Engineer: The target is a BrnT family toxin from Desulfovibrionaceae: MRFAWDEDKNTSNFYKHGLWLEDAWAVFQGPMTIRVDDRRDYGETRYVALGCLENTIVFLAYALRDGAVRVISMRRANKAERKIYEAEAQV

The starting binder is a nanobody, with both chains numbered sequentially: QVKLEESGGGLVQAGGSLRLSCAASGRTSSLFIMGWFRQTPGKERELVAAIFIGNGITHYADSVKGRFTISRDNAKSTVYLQMNSLKPEDTAVYYCAAYVVPSKKDYWGPGTQVTVSS

Predicted complex (target, then binder):
């Protein structure tokens, strides 16, 4: 299975959020909370997760497609999301 | 480099169980994702199950959810696929796969045949 992203989205994610999608693999090294993203019909199963990237709690969106984990977006968690992560991940 | 070696395939009657193993050797500290794909003749390989080595998060194909369980033993650099309630549709060659970081390379095992008779 591969871990991939779209390069145009990688660039736009950095300009919008200050984070590179290519660094998202590190989030999978520590505790995560994961839910199916059912906010829209995307035509594929999407997941949203809270995790940690270098001591920063992040919100990560990804999908499973064609035998690959595809990273869609990543941003710093807001205050409410940080509280959820701290309560559920119990570090 | 990483080398993968599957075992545990074979012939089983419908409703039965099999357990596949995939042992990794070489630079196993680079392992990031391991999992199982399967392929029937004339079709593309499909993902069956995957596990993130660092945190144990698992994902499954819809067709196997509730019947198959992927697990890891990091001390042995080995992943397992427990296949229960097997159906004839599960008949395929099962391939172990690994994705490593930071090099971002795929490694594949030679495959093991699973045959489920009705």
């Amino acid at each position: 299975m591969r871990f991939a992203w779209d390069e145009d989205k990688n660039t736009s994610n950095f300009y919008k959020h200050g984070l590179w999608l290519e660094d998202a693999w590190a989030v999978f090294q520590g505790p995560m909370t994961i839910r199916v993203d059912d906010r829209r019909d995307y035509g594929e199963t999407r997941y949203v997760a809270l995790g940690c990237l270098e001591n920063t709690i992040v919100f990560l969106a990804y999908a499973l497609r064609d035998g690959a984990v595809r990273v869609i977006s990543m941003r710093r968690a807001n205050k409410a999301e940080r509280k959820i992560y701290e309560a559920e991940a119990q570090v | 480099q990483v080398k993968l070696e599957e075992s545990g395939g074979g012939l089983v009657q419908a409703g039965g169980s099999l357990r596949l193993s995939c042992a990794a050797s070489g630079r196993t500290s680079s392992l990031f994702i391991m999992g199982w794909f399967r392929q029937t003749p004339g079709k593309e390989r499909e993902l069956v199950a995957a596990i993130f080595i660092g945190n144990g998060i698992t994902h499954y194909a819809d067709s196997v959810k509730g019947r198959f369980t992927i697990s890891r033993d990091n001390a042995k650099s080995t992943v397992y696929l427990q296949m229960n309630s097997l159906k004839p549709e599960d008949t395929a060659v099962y391939y172990c796969a690994a994705y490593v970081v930071p090099s971002k390379k795929d490694y594949w095992g030679p495959g093991t045949q699973v045959t489920v008779s009705s």

How does it sit?

Analyst: Every structure and binding outcome here comes from computation, with nothing measured. The binder's Phe32 in CDR1 and Phe52 in CDR2 meet an aromatic patch around target Phe3 and Phe28. CDR3 lies along the target's N-terminal segment, while framework Phe37 and Leu47 cover target Met1.

Engineer: Which way does binding move with p.Leu31Ile and p.Asp106Glu? Leu31 has no stable contact, and Asp106 forms a salt bridge with target Arg2.

Analyst: Sharply downward, in the prediction, and no reliable pose emerges. Glutamate keeps the charge, so its extra length may be the trouble, or isoleucine may disturb CDR1.

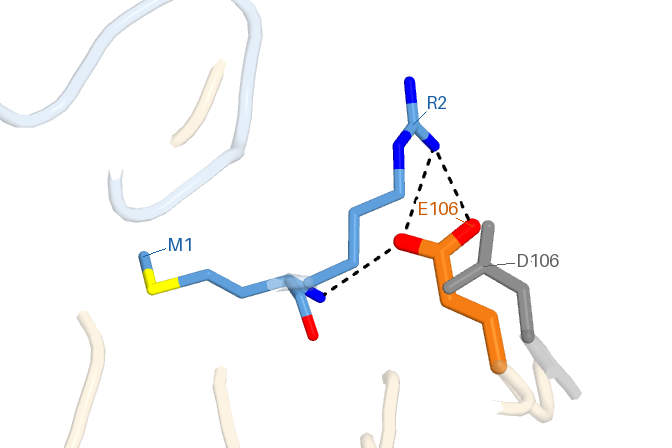
Binder p.Asp106Glu near target Met1 and Arg2, with the old side chain gray, the new orange and target residues blue. Throughout, dashed lines are the polar contacts of just the one model drawn; the text goes by what most predictions agree on, which may be fewer bonds.

Engineer: What happens to affinity with p.Phe32Leu, p.Phe52Ile and p.Val101Met? Phe32 touches target Phe3, Trp25 and Phe28; Phe52 touches target Phe3, Phe28 and Val69; Val101 meets target Trp25.

Analyst: Predicted affinity falls steeply, and the binder's placement becomes uncertain. Removing two rings may leave the aromatic patch poorly covered.

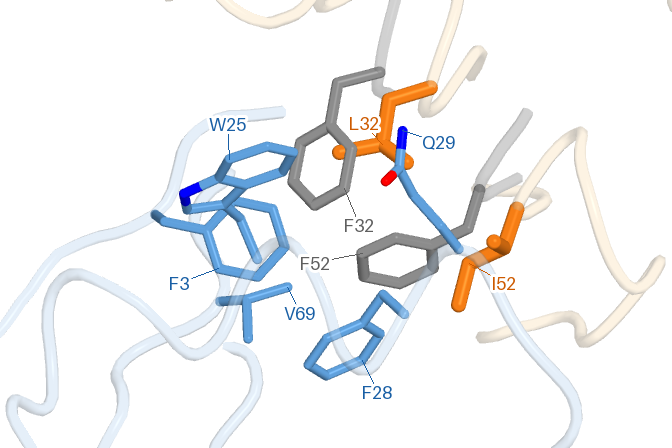
Binder p.Phe32Leu and p.Phe52Ile beside target Phe3, Trp25, Phe28 and Val69.

Engineer: Could p.Asn55Trp, p.His59Tyr and p.Asp106Tyr boost binding? Asn55 hydrogen-bonds to the target backbone at Phe28 and Gly30. His59 sits against target Tyr47, Tyr62 and Leu64, bonding to Tyr62, and Asp106 pairs with target Arg2.

Analyst: No, predicted binding drops greatly, with no dependable pose. Bulky rings replace three polar partners, probably sacrificing their bonds.

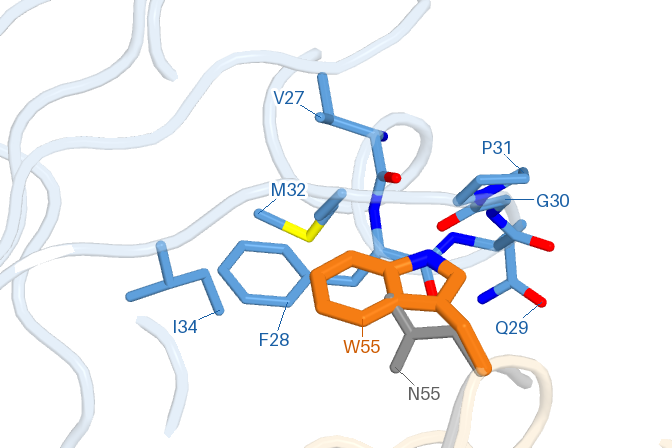
Binder p.Asn55Trp, overlaid on the earlier pose, near target Phe28 and Gly30.

Engineer: Do p.Phe52Ile, p.Asn55Lys and p.Tyr99Phe help or hurt? Phe52 and Asn55 share target Phe28. Tyr99 lies along target Met1, Arg2 and Phe3, bonding to the Phe3 backbone.

Analyst: They are predicted to hurt badly. No clear docking remains, perhaps because aromatic packing and backbone hydrogen bonds are disturbed together.

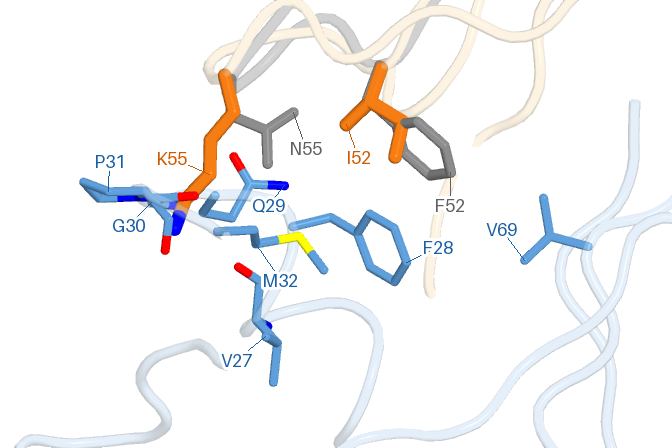
Binder p.Asn55Lys and p.Phe52Ile, overlaid on the earlier pose, near target Phe28, Gly30 and Val69.

Engineer: Do p.Gly54Lys and p.Tyr99Glu make the binder stickier? Gly54 grazes target Phe28 and Gln29, and Tyr99 lines the target's N-terminus.

Analyst: Yes, stickier as modelled, and this becomes the current lead. Lys54 rests on target Gln29, and binder Leu47 gains target Leu64. Glu99 keeps the bond to target Phe3 and lies against Arg2, whose positive charge plausibly suits an acid. Either change could supply the gain.

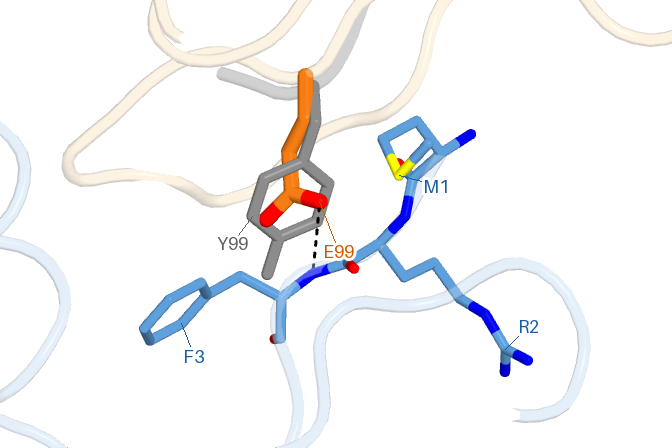
Binder p.Tyr99Glu beside target Met1, Arg2 and Phe3.

Engineer: Would p.Phe32Leu and p.Ile57Val compromise the hold? Phe32 now touches target Phe3, Trp25, Phe28 and Gln29; Ile57 touches target Ile34.

Analyst: Unlikely; the predicted hold tightens, and both changes carry forward. Leu32 retains target Phe3 and Trp25, and Val57 retains target Ile34. Binder Leu47 gains target Gly67, while binder Ile33 loses target Phe3. These contacts do not readily explain the improvement.

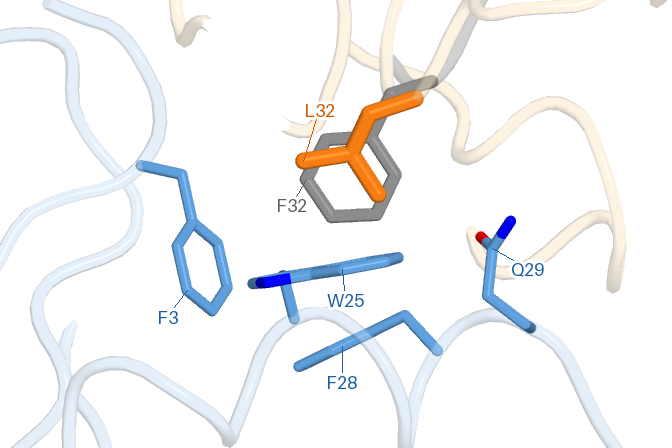
Binder p.Phe32Leu among target Phe3, Trp25, Phe28 and Gln29.

Engineer: Which direction for p.Ala98Ile and p.Val101Tyr? Ala98's backbone bonds to target Arg2, and Val101 touches target Trp25.

Analyst: Computed binding goes far below the current lead's. Tyr101 reaches target Phe3 and Trp25 and bonds to the Phe3 backbone, but binder Glu99 loses its bond there, and Ile98 has no lasting contact. Either the branched isoleucine or tyrosine's hydroxyl may rearrange CDR3.

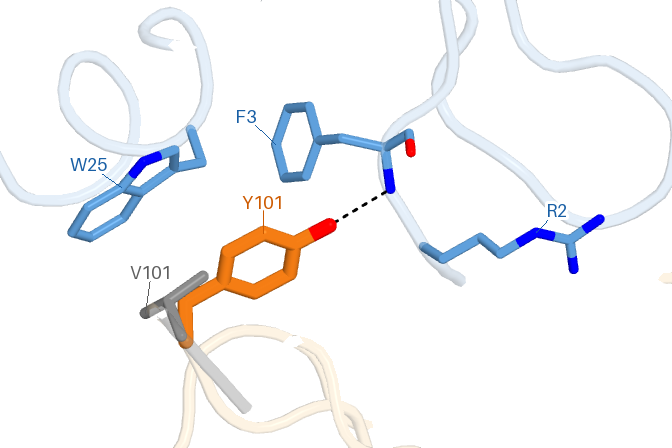
Binder p.Val101Tyr near target Arg2, Phe3 and Trp25.

Engineer: How does affinity respond to p.Thr58Ala and p.Glu99Tyr? Thr58 has no regular partner; Glu99 bonds to the target's Phe3 backbone.

Analyst: Predicted affinity falls a long way. Tyr99 covers target Met1, Arg2 and Phe3 without that bond, and binder Lys104 loses target Phe3 and Trp5. This suggests glutamate fits better, although Thr58 might support CDR2.

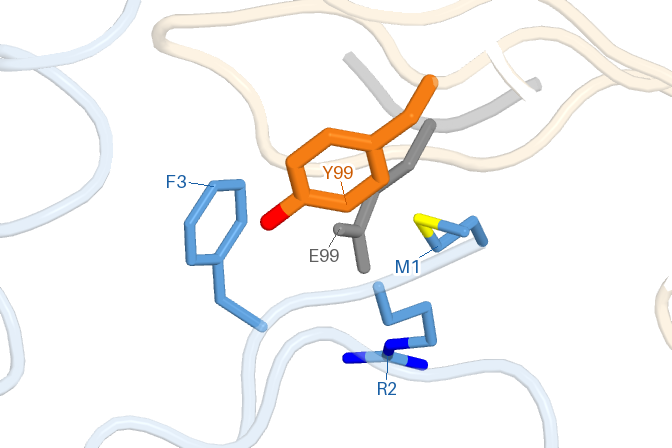
Binder p.Glu99Tyr alongside target Met1, Arg2 and Phe3.

Engineer: Could p.Asn55Gly and p.Tyr107Ile strengthen binding? Asn55 bonds to target Phe28 and Gly30, while Tyr107 only brushes target Arg2.

Analyst: No, much weaker binding is expected, and the pose is unresolved. Glycine removes the side-chain amide and adds flexibility, which could loosen CDR2, though losing Tyr107 may also matter.

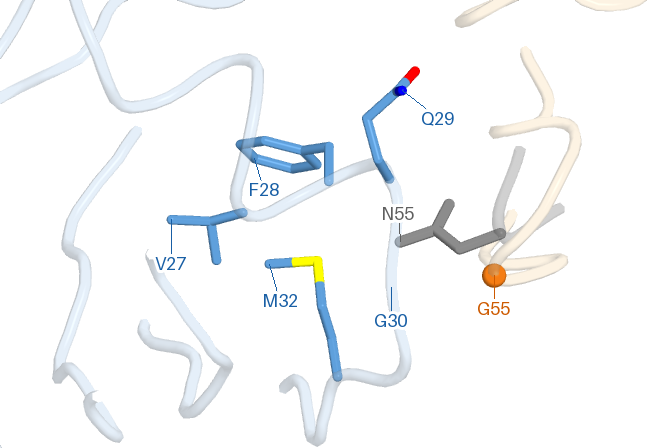
Binder p.Asn55Gly near target Phe28, Gln29 and Gly30.

Engineer: Do p.Ile33Leu and p.Phe52Leu help or hurt? Ile33 skims target Arg2 and Val69; Phe52 nestles among target Phe3, Phe28 and Val69.

Analyst: They hurt greatly in the prediction, leaving no trustworthy placement. Leucine is hydrophobic too, but may not fill the space of a flat ring at 52.

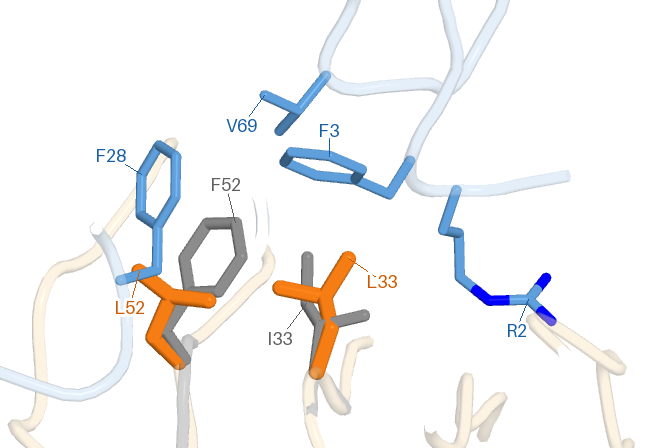
Binder p.Phe52Leu and p.Ile33Leu, overlaid on the earlier pose, near target Arg2, Phe3, Phe28 and Val69.

Engineer: Is the variant with p.Asn55Phe and p.Val57Tyr stickier? Asn55 holds the target backbone at Phe28 and Gly30; Val57 meets target Ile34.

Analyst: No, it is predicted to be less sticky. Phe55 lies on target Gln29, Gly30 and Pro31. Tyr57 contacts target Phe28, Met32 and Ile34 and bonds to the backbone at Gly30 and Met32. The added contacts apparently cannot replace asparagine's bonds.

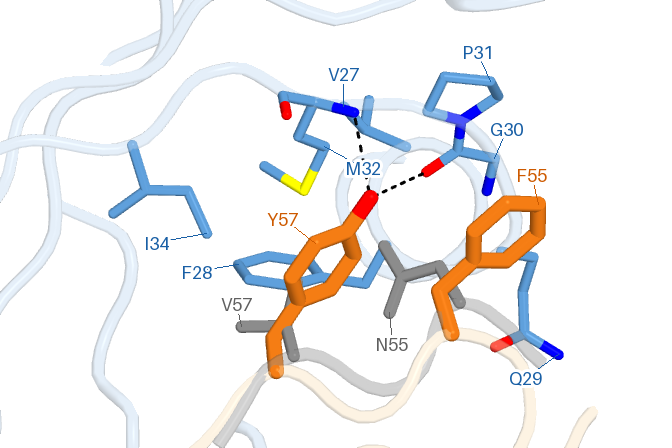
Binder p.Asn55Phe and p.Val57Tyr near target Phe28, Gly30, Pro31, Met32 and Ile34.

Engineer: Would p.Glu99Asp and p.Val101Thr loosen the hold? Glu99 bonds to target Phe3, and Val101 rests on target Trp25.

Analyst: Yes, the modelled hold weakens. Both contacts survive and Asp99 also touches target Met1 and Arg2, but binder Lys104 loses its bond to target Phe3. The shorter acid may shift the loop, or polar threonine may suit tryptophan less well.

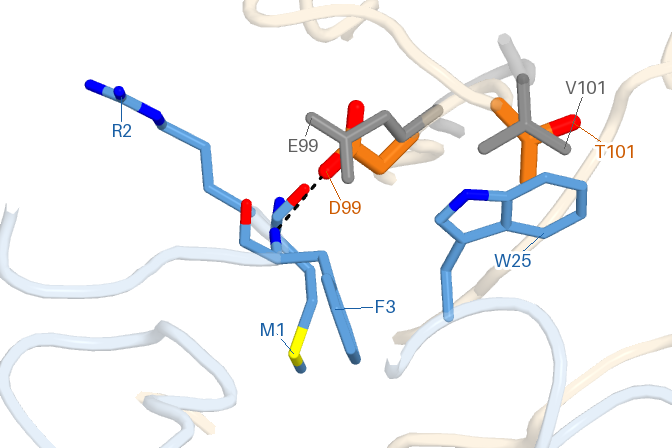
Binder p.Glu99Asp and p.Val101Thr beside target Met1, Arg2, Phe3 and Trp25.

Engineer: Where does binding go with p.Phe52Trp and p.His59Leu? Phe52 contacts target Phe3, Phe28 and Val69; His59 contacts target Tyr47, Tyr62 and Leu64.

Analyst: Steeply downward, as computed, without a credible pose. Tryptophan may be too large, and leucine cannot reproduce histidine's hydrogen bond.

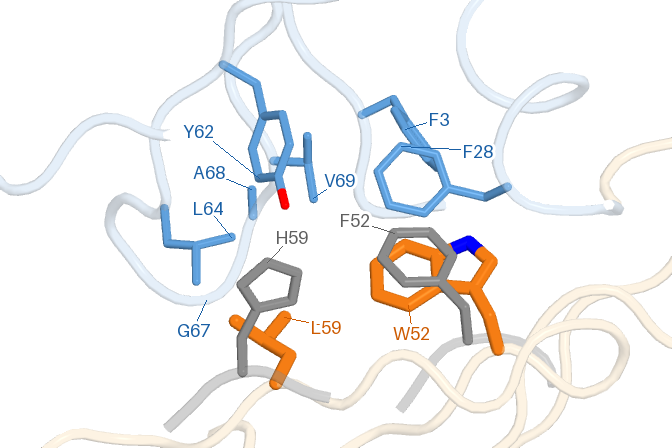
Binder p.Phe52Trp and p.His59Leu near target Phe3, Phe28, Tyr62 and Leu64.

Engineer: What do p.His59Trp, p.Glu99Val and p.Lys104Trp do to affinity? His59 bonds to target Tyr62. Glu99 and Lys104 bond to the target's Phe3 backbone, and Lys104 also touches target Met1 and Trp5.

Analyst: Predicted affinity falls sharply, and the binder shifts. Trp59 meets target Met1, Leu64 and Gly67, Val99 hardly reaches target Met1, and Trp104 takes target Phe3 and Trp25, which binder Leu32 loses. The big rings may force a poorer arrangement.

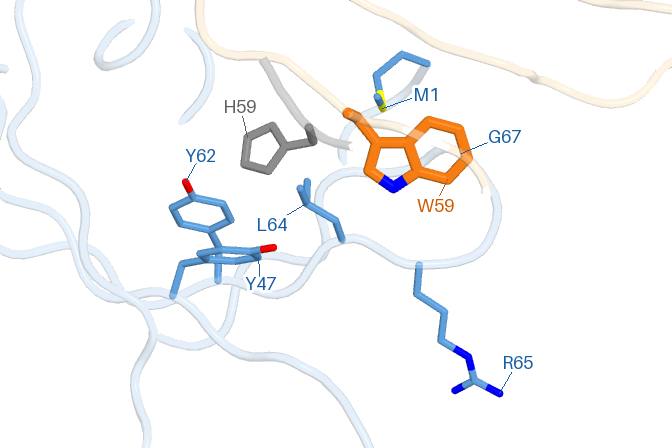
Binder p.His59Trp among target Met1, Tyr47, Tyr62, Leu64 and Gly67.

Engineer: Could p.Phe52Val, p.Lys54Thr and p.Val101Pro boost binding? Phe52 sits in the aromatic patch, Lys54 on target Gln29, and Val101 on target Trp25.

Analyst: No, expected binding is far weaker, with no settled placement. Valine probably leaves a gap at 52, and proline may distort CDR3.

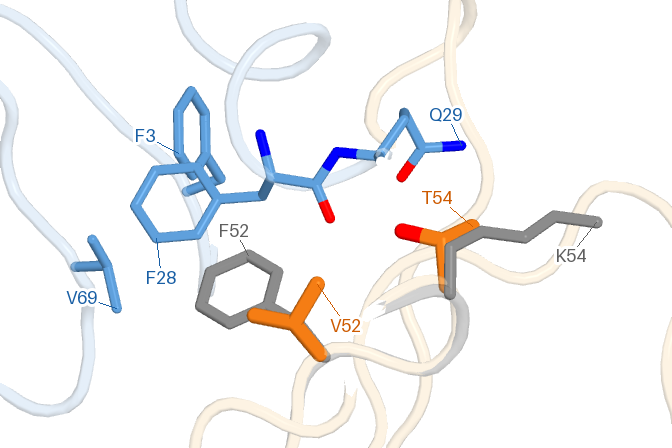
Binder p.Phe52Val and p.Lys54Thr, overlaid on the earlier pose, near target Phe3, Phe28, Gln29 and Val69.

Engineer: Do p.Leu32Met, p.Phe52Ile and p.Tyr107Leu help or hurt? Leu32 touches target Phe3 and Trp25, Phe52 touches target Phe3, Phe28 and Val69, and Tyr107 grazes target Arg2.

Analyst: They hurt predicted binding severely, and the docking is unreliable. Losing the ring at 52 is again a likely cause.

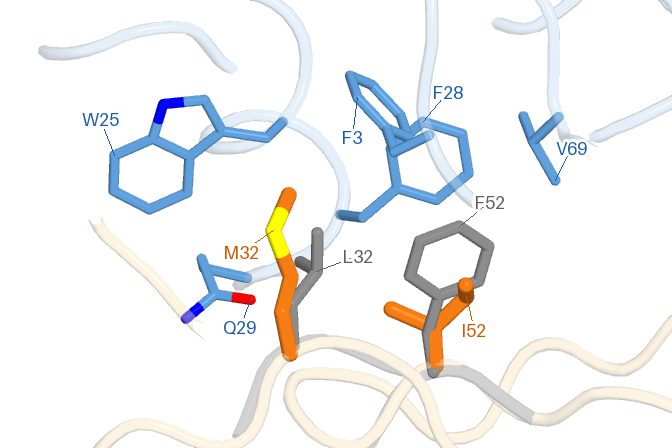
Binder p.Leu32Met and p.Phe52Ile, overlaid on the earlier pose, near target Phe3, Trp25, Phe28 and Val69.

Engineer: Do p.Leu32Phe, p.Val101Phe and p.Lys104Arg make it stickier? Leu32 meets target Phe3 and Trp25, Val101 meets target Trp25, and Lys104 engages target Met1, Trp5 and the Phe3 backbone.

Analyst: Yes, stickier by prediction, making this the current lead. Phe32 regains target Phe28 and Gln29, and Phe101 spans target Phe3, Trp5 and Trp25. Arg104 keeps only target Trp5, so lysine's backbone bond seems dispensable. Broader aromatic packing plausibly explains the gain, though no change is isolated.

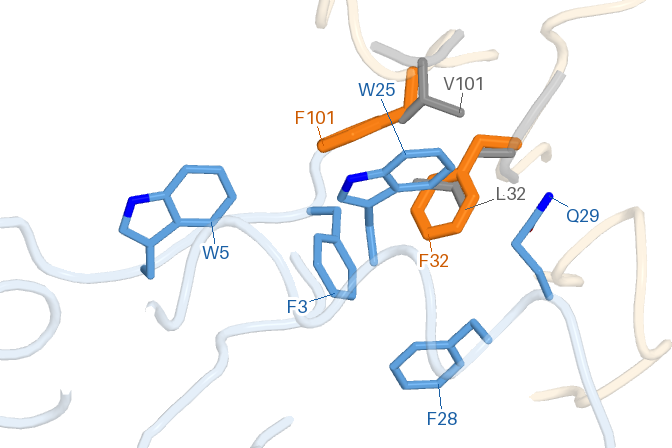
Binder p.Leu32Phe and p.Val101Phe among target Phe3, Trp5, Trp25, Phe28 and Gln29.

Engineer: Which design is best overall?

Analyst: That one, predicted to be far better than the start. It carries p.Gly54Lys, p.Ile57Val, p.Tyr99Glu, p.Val101Phe and p.Lys104Arg: QVKLEESGGGLVQAGGSLRLSCAASGRTSSLFIMGWFRQTPGKERELVAAIFIKNGVTHYADSVKGRFTISRDNAKSTVYLQMNSLKPEDTAVYYCAAEVFPSRKDYWGPGTQVTVSS

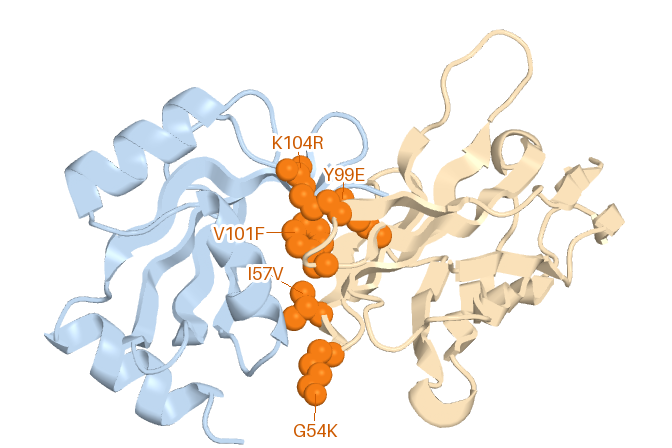
The final complex, with the target pale blue, the binder pale orange and side chains differing from the start as orange spheres.

Engineer: What does this target want from a binder?

Analyst: The changes came in groups, so individual preferences are inferences. The predictions favor hydrophobic cover over target Phe3, Trp5, Trp25 and Phe28: phenylalanine at binder positions 52 and 101, and phenylalanine or leucine at 32. Around that patch, they favor precise polar partners: Asn55 for the target backbone at Phe28 and Gly30, His59 for target Tyr62, and Glu99 and Asp106 beside target Arg2. Binder Lys54, Val57 and Arg104 fit the edges, while Phe37 and Leu47 cover target Met1.

Above all, avoid replacing binder Phe52, since every variant that does so, with a smaller or larger side chain, loses a reliable pose. The predictions also disfavor trading the polar residues at 55, 59, 99 and 106 for hydrophobic bulk, even when that adds contacts.